# A nanobody on the N-terminal strand of a WG repeat protein

The surface covered by this nanobody lies near the N-terminus of a WG repeat-containing protein from Bacteroidales. It consists of a short, largely hydrophobic β-strand and the neighbouring loops. Nothing was measured at the bench: every structure and outcome below came from computation.

Target sequence: MDSTNWVFVDKEMNIISEEYEDVQPFNEGYAAVKKNNLWGYIDTTFQVKISYKYDQCSSFKNGLASFEIRGGKSLIIEGYINKKGEVVWQKEYSNWQ

Starting nanobody: QVQLVESGGGVVQAGGSLRLSCAASGSTLSSYYVAWYRQAPGNVRRLVAAISSSGSTINYEDSVRGRFTISRDNAENTVSLQMNSLKPEDTAIYYCNVLRRQGGGGAYKRSWGQGTQVTVSS

In silico complex, binder last:
């Protein structure tokens, strides 16, 4: 069985997207979708607008979405992106456990 | 999570008929979009027939239209595929598939049954 099991459908229940490992609802014209264990964002035509690179992320609200990137054992980067995928703010810290 | 069990497969001569059934446990099928897919040896799974939750929208693959009929029986919590005028090219494992809505925004989650073998001999 395939690990990807989320799809989007139209009002007539035709499958109109590829399969994703996980999804979040559309908000502000974007939906977060997960492939190969990383999140990115698609628009309402199901085109990838922000590439798959986040370990965690939120839906867009007021033009911003939060993200988290884990860089190896102890590195965590978290912050916010705009709808172009540009980082507006981020911080980096270490997790020594 | 819904569990699906297919039944009714078997071996039949070309021109014959079979009726496949998909039964669900853990949830009712009346709220789901249900489809039959088939997978011939060496090929990907392909849609055969689908029926909406209300029963009002039914789709068939061109090669089976007029020969296969999908129907639902909400009282028995089943969906069936009546297969008539069977041909050797209908030989495949037939899978029941449901789409279940999870949240808003048009996103649906798939669940698959185990499959039932249909073999049509010439």
């Amino acid at each position: 069985m395939d690990s990807t099991n989320w799809v989007f459908v139209d009002k007539e229940m035709n499958i109109i997207s590829e399969e994703y490992e996980d999804v979040q609802p559309f908000n502000e014209g974007y939906a977060a979708v997960k492939k190969n264990n990383l999140w990115g964002y698609i628009d309402t035509t199901f085109q990838v607008k922000i590439s798959y690179k986040y370990d965690q992320c939120s839906s867009f609200k007021n033009g911003l979405a939060s993200f988290e990137i884990r860089g190896g054992k102890s590195l965590i980067i978290e912050g916010y992106i705009n709808k172009k995928g540009e980082v507006v703010w981020q911080k980096e810290y270490s997790n020594w456990q | 999570q819904v569990q699906l069990v297919e039944s009714g497969g078997g071996v039949v001569q070309a021109g014959g008929s079979l009726r496949l059934s998909c039964a669900a446990s853990g949830s009712t099928l009346s709220s789901y979009y249900v489809a039959w897919y088939r997978q011939a040896p060496g090929n990907v799974r392909r849609l055969v027939a689908a029926i909406s939750s209300s029963g009002s929208t039914i789709n068939y693959e061109d090669s089976v239209r007029g020969r296969f009929t999908i129907s639902r029986d909400n009282a028995e919590n089943t969906v069936s595929l009546q297969m008539n005028s069977l041909k050797p090219e209908d030989t495949a494992i037939y899978y029941c598939n449901v789409l279940r809505r999870q949240g808003g925004g048009g996103a649906y989650k798939r669940s698959w049954g185990q499959g039932t073998q249909v073999t049509v001999s010439s």

Numbering runs sequentially along each chain and follows no antibody scheme. In the starting model, the binder's CDR3 lay along the strand, making backbone hydrogen bonds to target Asn5, Val7 and Val9, while Tyr33 of CDR1 met target Met13. Each variant carried one binder mutation and was compared with the parent, the best design up to that point.

## 1. G106W

Gly106 in CDR3 made a backbone hydrogen bond with target Val9. Replacing it with tryptophan lowered the predicted affinity, and the variant could not be placed reliably on the target. An indole ring may not fit where the backbones approach so closely, or the loop may need glycine's flexibility.

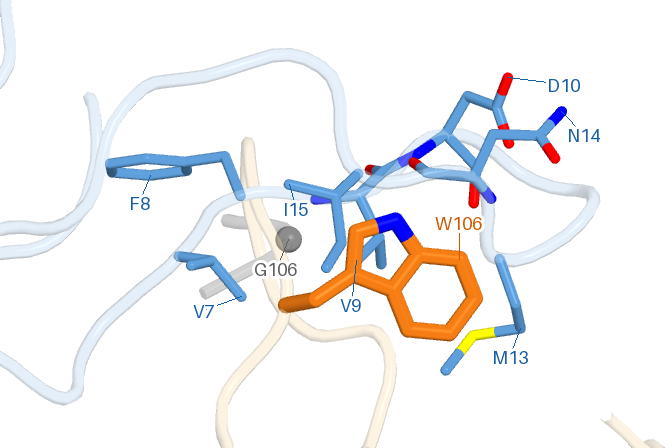
G106W near target Val7, Phe8, Val9 and Met13, with the variant laid onto the parent's pose, the old side chain gray, the new one orange and target residues blue. The close-ups each come from a single predicted structure, whose polar contacts are dashed; the text follows the consensus of the predictions, so the two can differ.

## 2. K109S

Lys109 in CDR3 rested against target Asn5 and Trp6. With K109S, the binder likely ranked below the parent, and its binding mode was uncertain. Lysine's methylene groups can lie along an aromatic ring, and serine was probably too short to do the same.

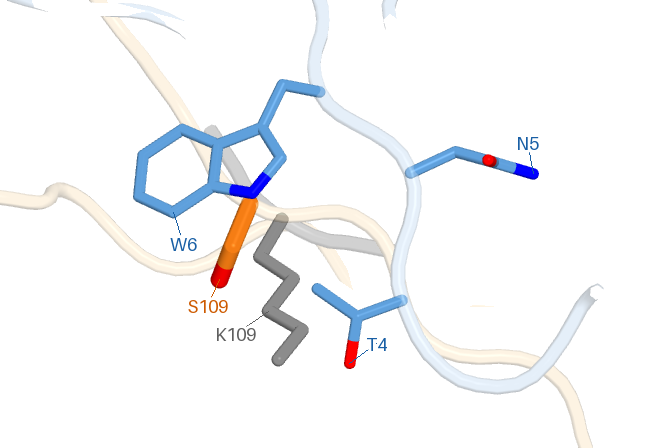
K109S beside target Thr4, Asn5 and Trp6.

## 3. K109V

Valine was next to replace the lysine that touched target Asn5 and Trp6. Bearing K109V, the binder was predicted to bind less strongly, with no dependable model of the complex. Valine is hydrophobic and favors strands, but those properties apparently did not make up for lost length or charge.

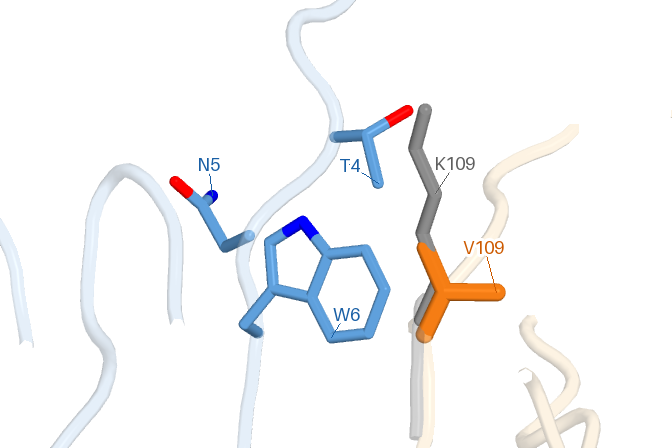
K109V beside target Thr4, Asn5 and Trp6.

## 4. R110K

Arg110 in CDR3 made a backbone hydrogen bond to target Asn5 and a salt bridge to target Glu19. In the calculations, R110K appeared to compromise binding, and the variant's position on the target was left in doubt. Lysine retains the positive charge, so charge alone was evidently not enough here.

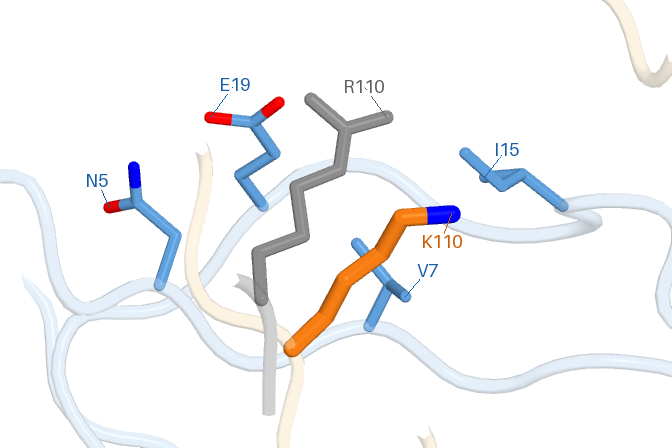
R110K among target Asn5, Val7, Ile15 and Glu19.

## 5. K109I

This mutation put isoleucine in place of Lys109, the neighbour of target Asn5 and Trp6. With K109I, predicted binding weakened, and again no convincing complex emerged. Serine, valine and isoleucine are all uncharged and shorter than lysine, so the site may need reach, positive charge or both.

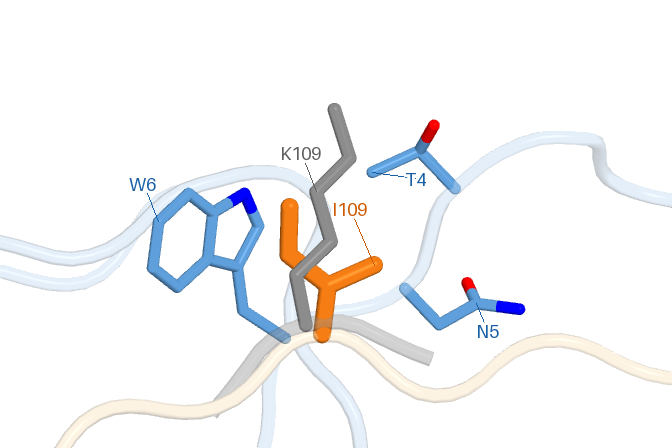
K109I beside target Thr4, Asn5 and Trp6.

## 6. Y108E

Tyr108 in CDR3 paired its backbone with target Val7 and laid its side chain against target Val9 and Met13. For the Y108E variant, computed affinity fell, and no trustworthy arrangement was found. The likely cost was trading an aromatic ring for a carboxylate, which is expensive to bury against nonpolar residues.

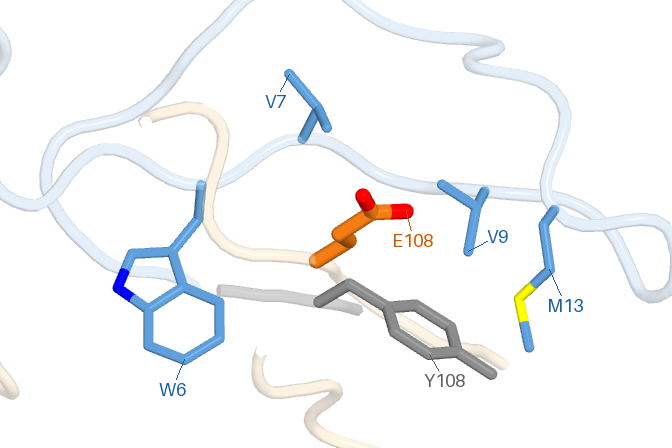
Y108E with target Trp6, Val7, Val9 and Met13.

## 7. Y33F

Tyr33 in CDR1 leaned on target Met13. Changing it to phenylalanine lowered the predicted affinity and left the docking uncertain. Only the hydroxyl was removed, which suggests that it mattered, although the parent's contacts did not reveal why.

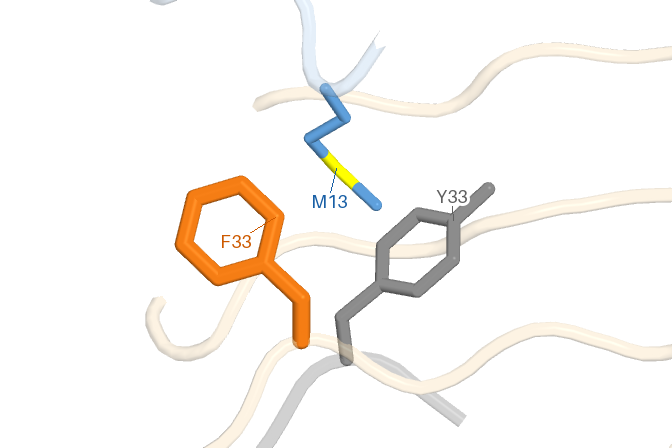
Y33F next to target Met13.

## 8. R110T

Threonine replaced Arg110, which had bonded to the backbone of target Asn5 and paired with target Glu19. With R110T, the binder likely ranked above the parent, and this variant became the new parent.

Thr110 gave up the salt bridge, kept the backbone bond and fitted against target Asn5 and Val7. Elsewhere, binder Leu99 gained contact with target Val9, binder Lys109 reached target Thr4, and framework Trp112 formed a hydrogen bond to target Glu19. A compact, β-branched residue probably suited the strand pairing better than a long arginine or lysine and let its neighbours settle in.

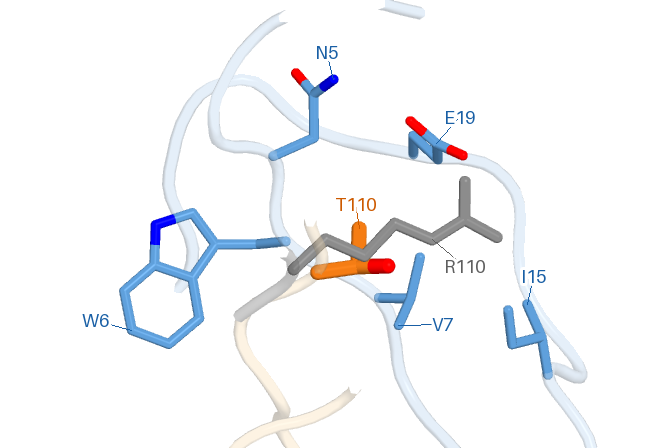
R110T among target Asn5, Trp6, Val7, Ile15 and Glu19.

## 9. K109R

In the parent, which now carried R110T, Lys109 touched target Thr4 and Trp6. Bearing K109R, the binder was predicted to bind with about the same strength, so lysine stayed. Arg109 preserved those contacts and added a hydrogen bond to Thr4, without evident benefit. Its tolerance fitted the idea that this position prefers a long, positively charged side chain.

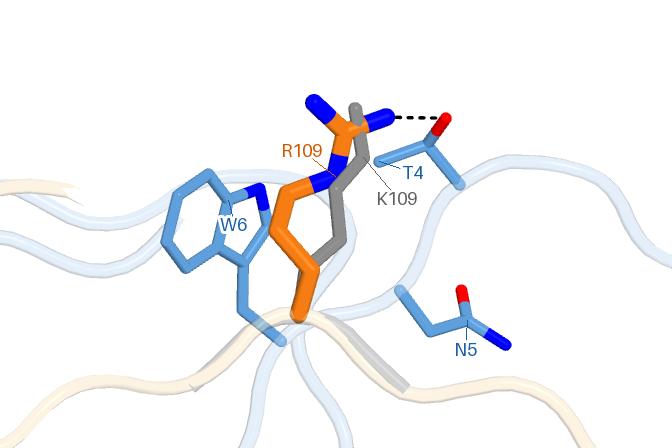
K109R beside target Thr4, Asn5 and Trp6.

## 10. Y33M

Here methionine replaced the CDR1 tyrosine that contacted target Met13. In the model, Y33M appeared to compromise binding.

Met33 still touched Met13, as binder Ala50 now did, and binder Asn59 gained a hydrogen bond to the backbone of target Glu12. However, binder Leu99 lost target Val9 and Met13, and binder Tyr108 also lost Met13. Tyrosine may therefore help organize the hydrophobic cluster around Met13 in a way that neither methionine nor phenylalanine reproduced.

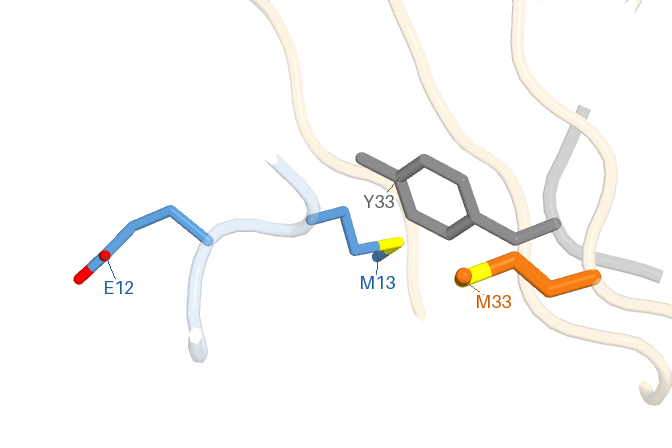
Y33M near target Glu12 and Met13.

## 11. Q102R

Gln102 in CDR3 lay against target Trp6. With Q102R, predicted binding held steady, and the parent was retained. Arg102 also met Trp6, while binder Leu99 lost its contact with target Val9. Either long polar side chain could apparently cover this part of the ring, with no net advantage to the charged one.

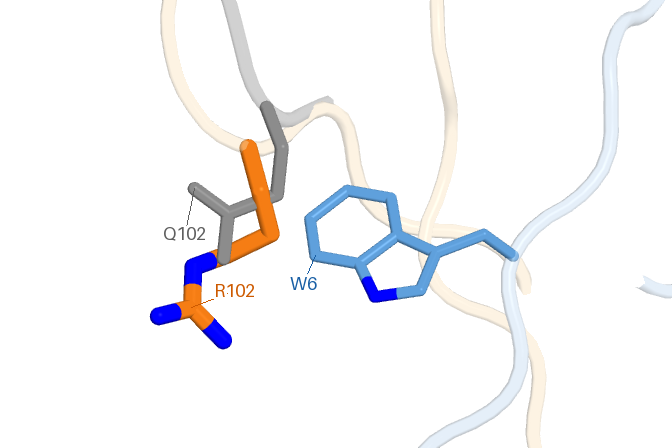
Q102R next to target Trp6.

## 12. G105A

Gly105 in CDR3 only grazed target Phe8, Pro25 and Phe26. For the G105A variant, computed affinity stayed about level, and the mutation was not kept. Ala105 just brushed Pro25, so its methyl group probably buried too little surface to matter.

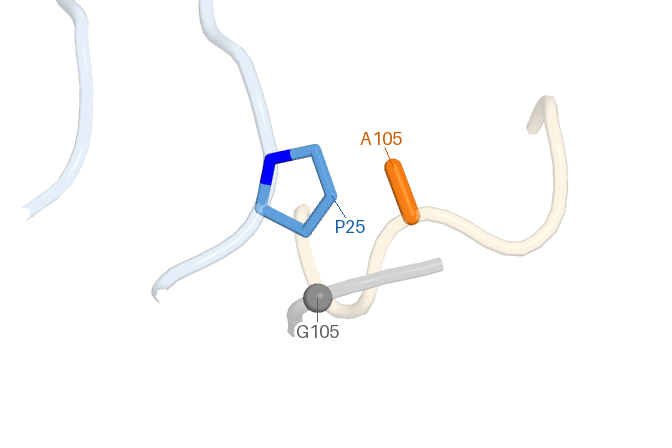
G105A near target Pro25, with the parent binder laid onto the variant's pose.

## 13. A107I

Ala107 in CDR3 sat against target Trp6 and Phe8. Replacing it with isoleucine raised the predicted affinity by a large margin, and the variant became the parent.

Ile107 kept both aromatic neighbours and extended to target Val23 and Pro25, although binder Lys109 lost touch with target Thr4. These residues line a hydrophobic patch that alanine's methyl group had apparently left underfilled. Isoleucine probably buried more of it, and its β-branching may also have suited the extended backbone.

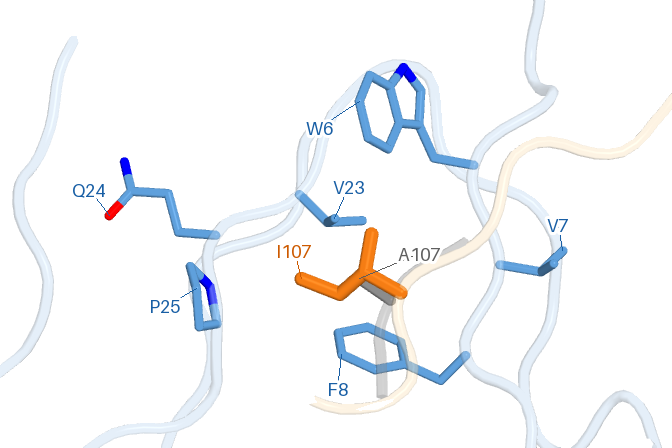
A107I among target Trp6, Phe8, Val23 and Pro25.

## 14. Y108Q

The parent now carried R110T and A107I, and its Tyr108 still bonded to the backbone of target Val7 and covered target Val9 and Met13. With Y108Q, the binder likely ranked far below the parent.

Gln108 retained the backbone bond and the Val9 contact but lost Met13. The binder shifted on the target, and its Leu99 came away from target Val9 and Ile15. Since neutral glutamine also fared poorly, the earlier loss with glutamate was probably about more than charge: both lacked the broad ring that seemed to support this cluster.

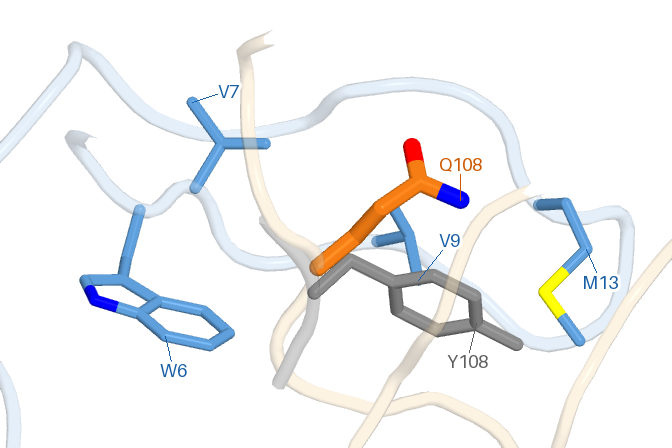
Y108Q with target Trp6, Val7, Val9 and Met13.

## 15. T110S

In this parent, Thr110 bonded to the backbone of target Asn5 and nestled against target Asn5, Val7 and Glu19. Bearing T110S, the binder was predicted to bind less strongly.

Ser110 kept the backbone bond and the Val7 contact but no longer fitted against Asn5 or Glu19, while binder Lys109 regained target Thr4. Smallness alone thus seemed insufficient, and threonine's methyl group probably supplied both packing and a preference for strand geometry.

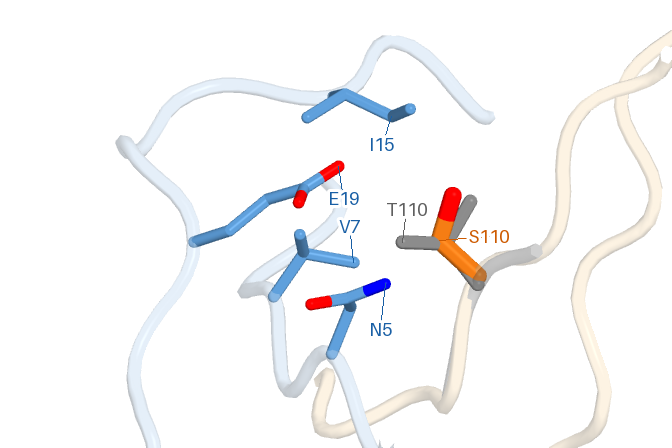
T110S among target Asn5, Val7, Ile15 and Glu19.

## 16. L99I

Leu99 in CDR3 now contacted target Val9 and Ile15. In the calculations, L99I appeared to compromise binding severely, and no reliable complex was obtained. The two residues are isomers, so shape was the likely cause. Moving the branch next to the backbone may have crowded the loop or spoiled the fit to the target.

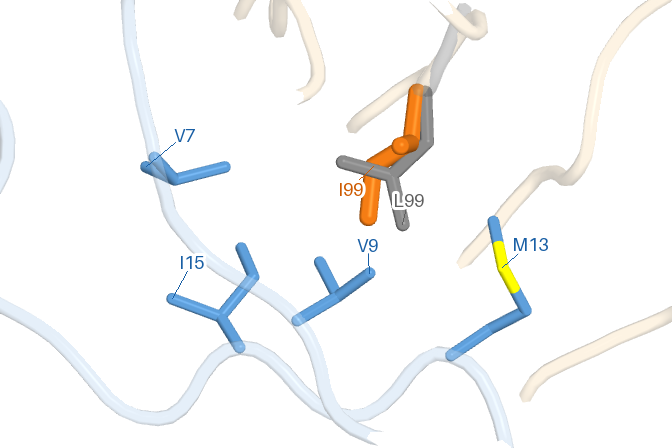
L99I near target Val7, Val9, Met13 and Ile15.

## 17. G106I

Isoleucine replaced Gly106, whose backbone was still hydrogen-bonded to target Val9. With G106I, predicted binding weakened sharply, and the variant could not be positioned with any certainty. As with tryptophan, a bulky side chain may have obstructed the backbone pairing or prevented a bend that glycine allows.

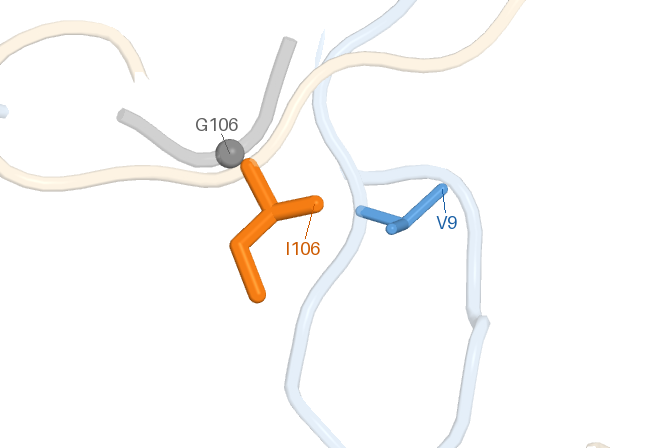
G106I next to target Val9.

## The resulting design

The best design overall carried R110T and A107I. It was predicted to bind far better than the starting nanobody, and its interface was modelled with confidence.

Final nanobody: QVQLVESGGGVVQAGGSLRLSCAASGSTLSSYYVAWYRQAPGNVRRLVAAISSSGSTINYEDSVRGRFTISRDNAENTVSLQMNSLKPEDTAIYYCNVLRRQGGGGIYKTSWGQGTQVTVSS

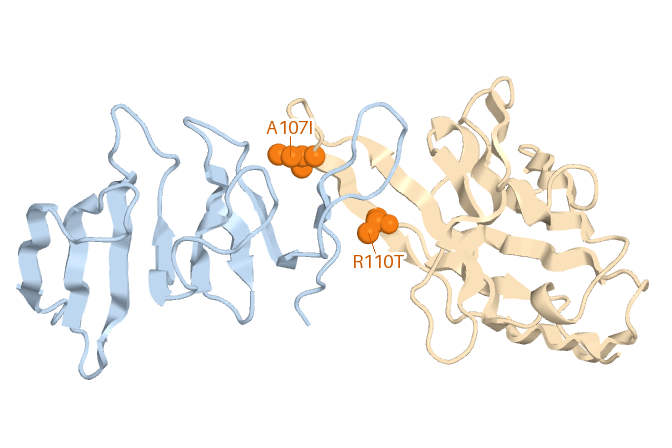
The whole final complex, with the target pale blue, the binder pale orange and the side chains changed by A107I and R110T as orange spheres.

## What this target wants from a binder

The predictions favor a CDR3 that pairs with the target's strand, with binder positions 106, 108 and 110 making backbone hydrogen bonds to target Val9, Val7 and Asn5. On one face of that strand, they favor isoleucine at 107 to fill the patch formed by target Trp6, Phe8, Val23 and Pro25, and a long basic residue at 109 alongside Trp6. On the other, they favor binder Tyr108, Leu99 and Tyr33 over target Val9, Met13 and Ile15. Threonine at 110 was preferred to a salt bridge with target Glu19, which binder Trp112 served with a hydrogen bond.

Positions 102 and 105 accepted the substitutions tried without predicted gain. The models argue against bulk at 106, glutamate or glutamine at 108, shorter uncharged residues at 109, and lysine or serine at 110. Even the conservative L99I and Y33F were disfavored, so side-chain shape and detail appear to matter here as well as hydrophobicity.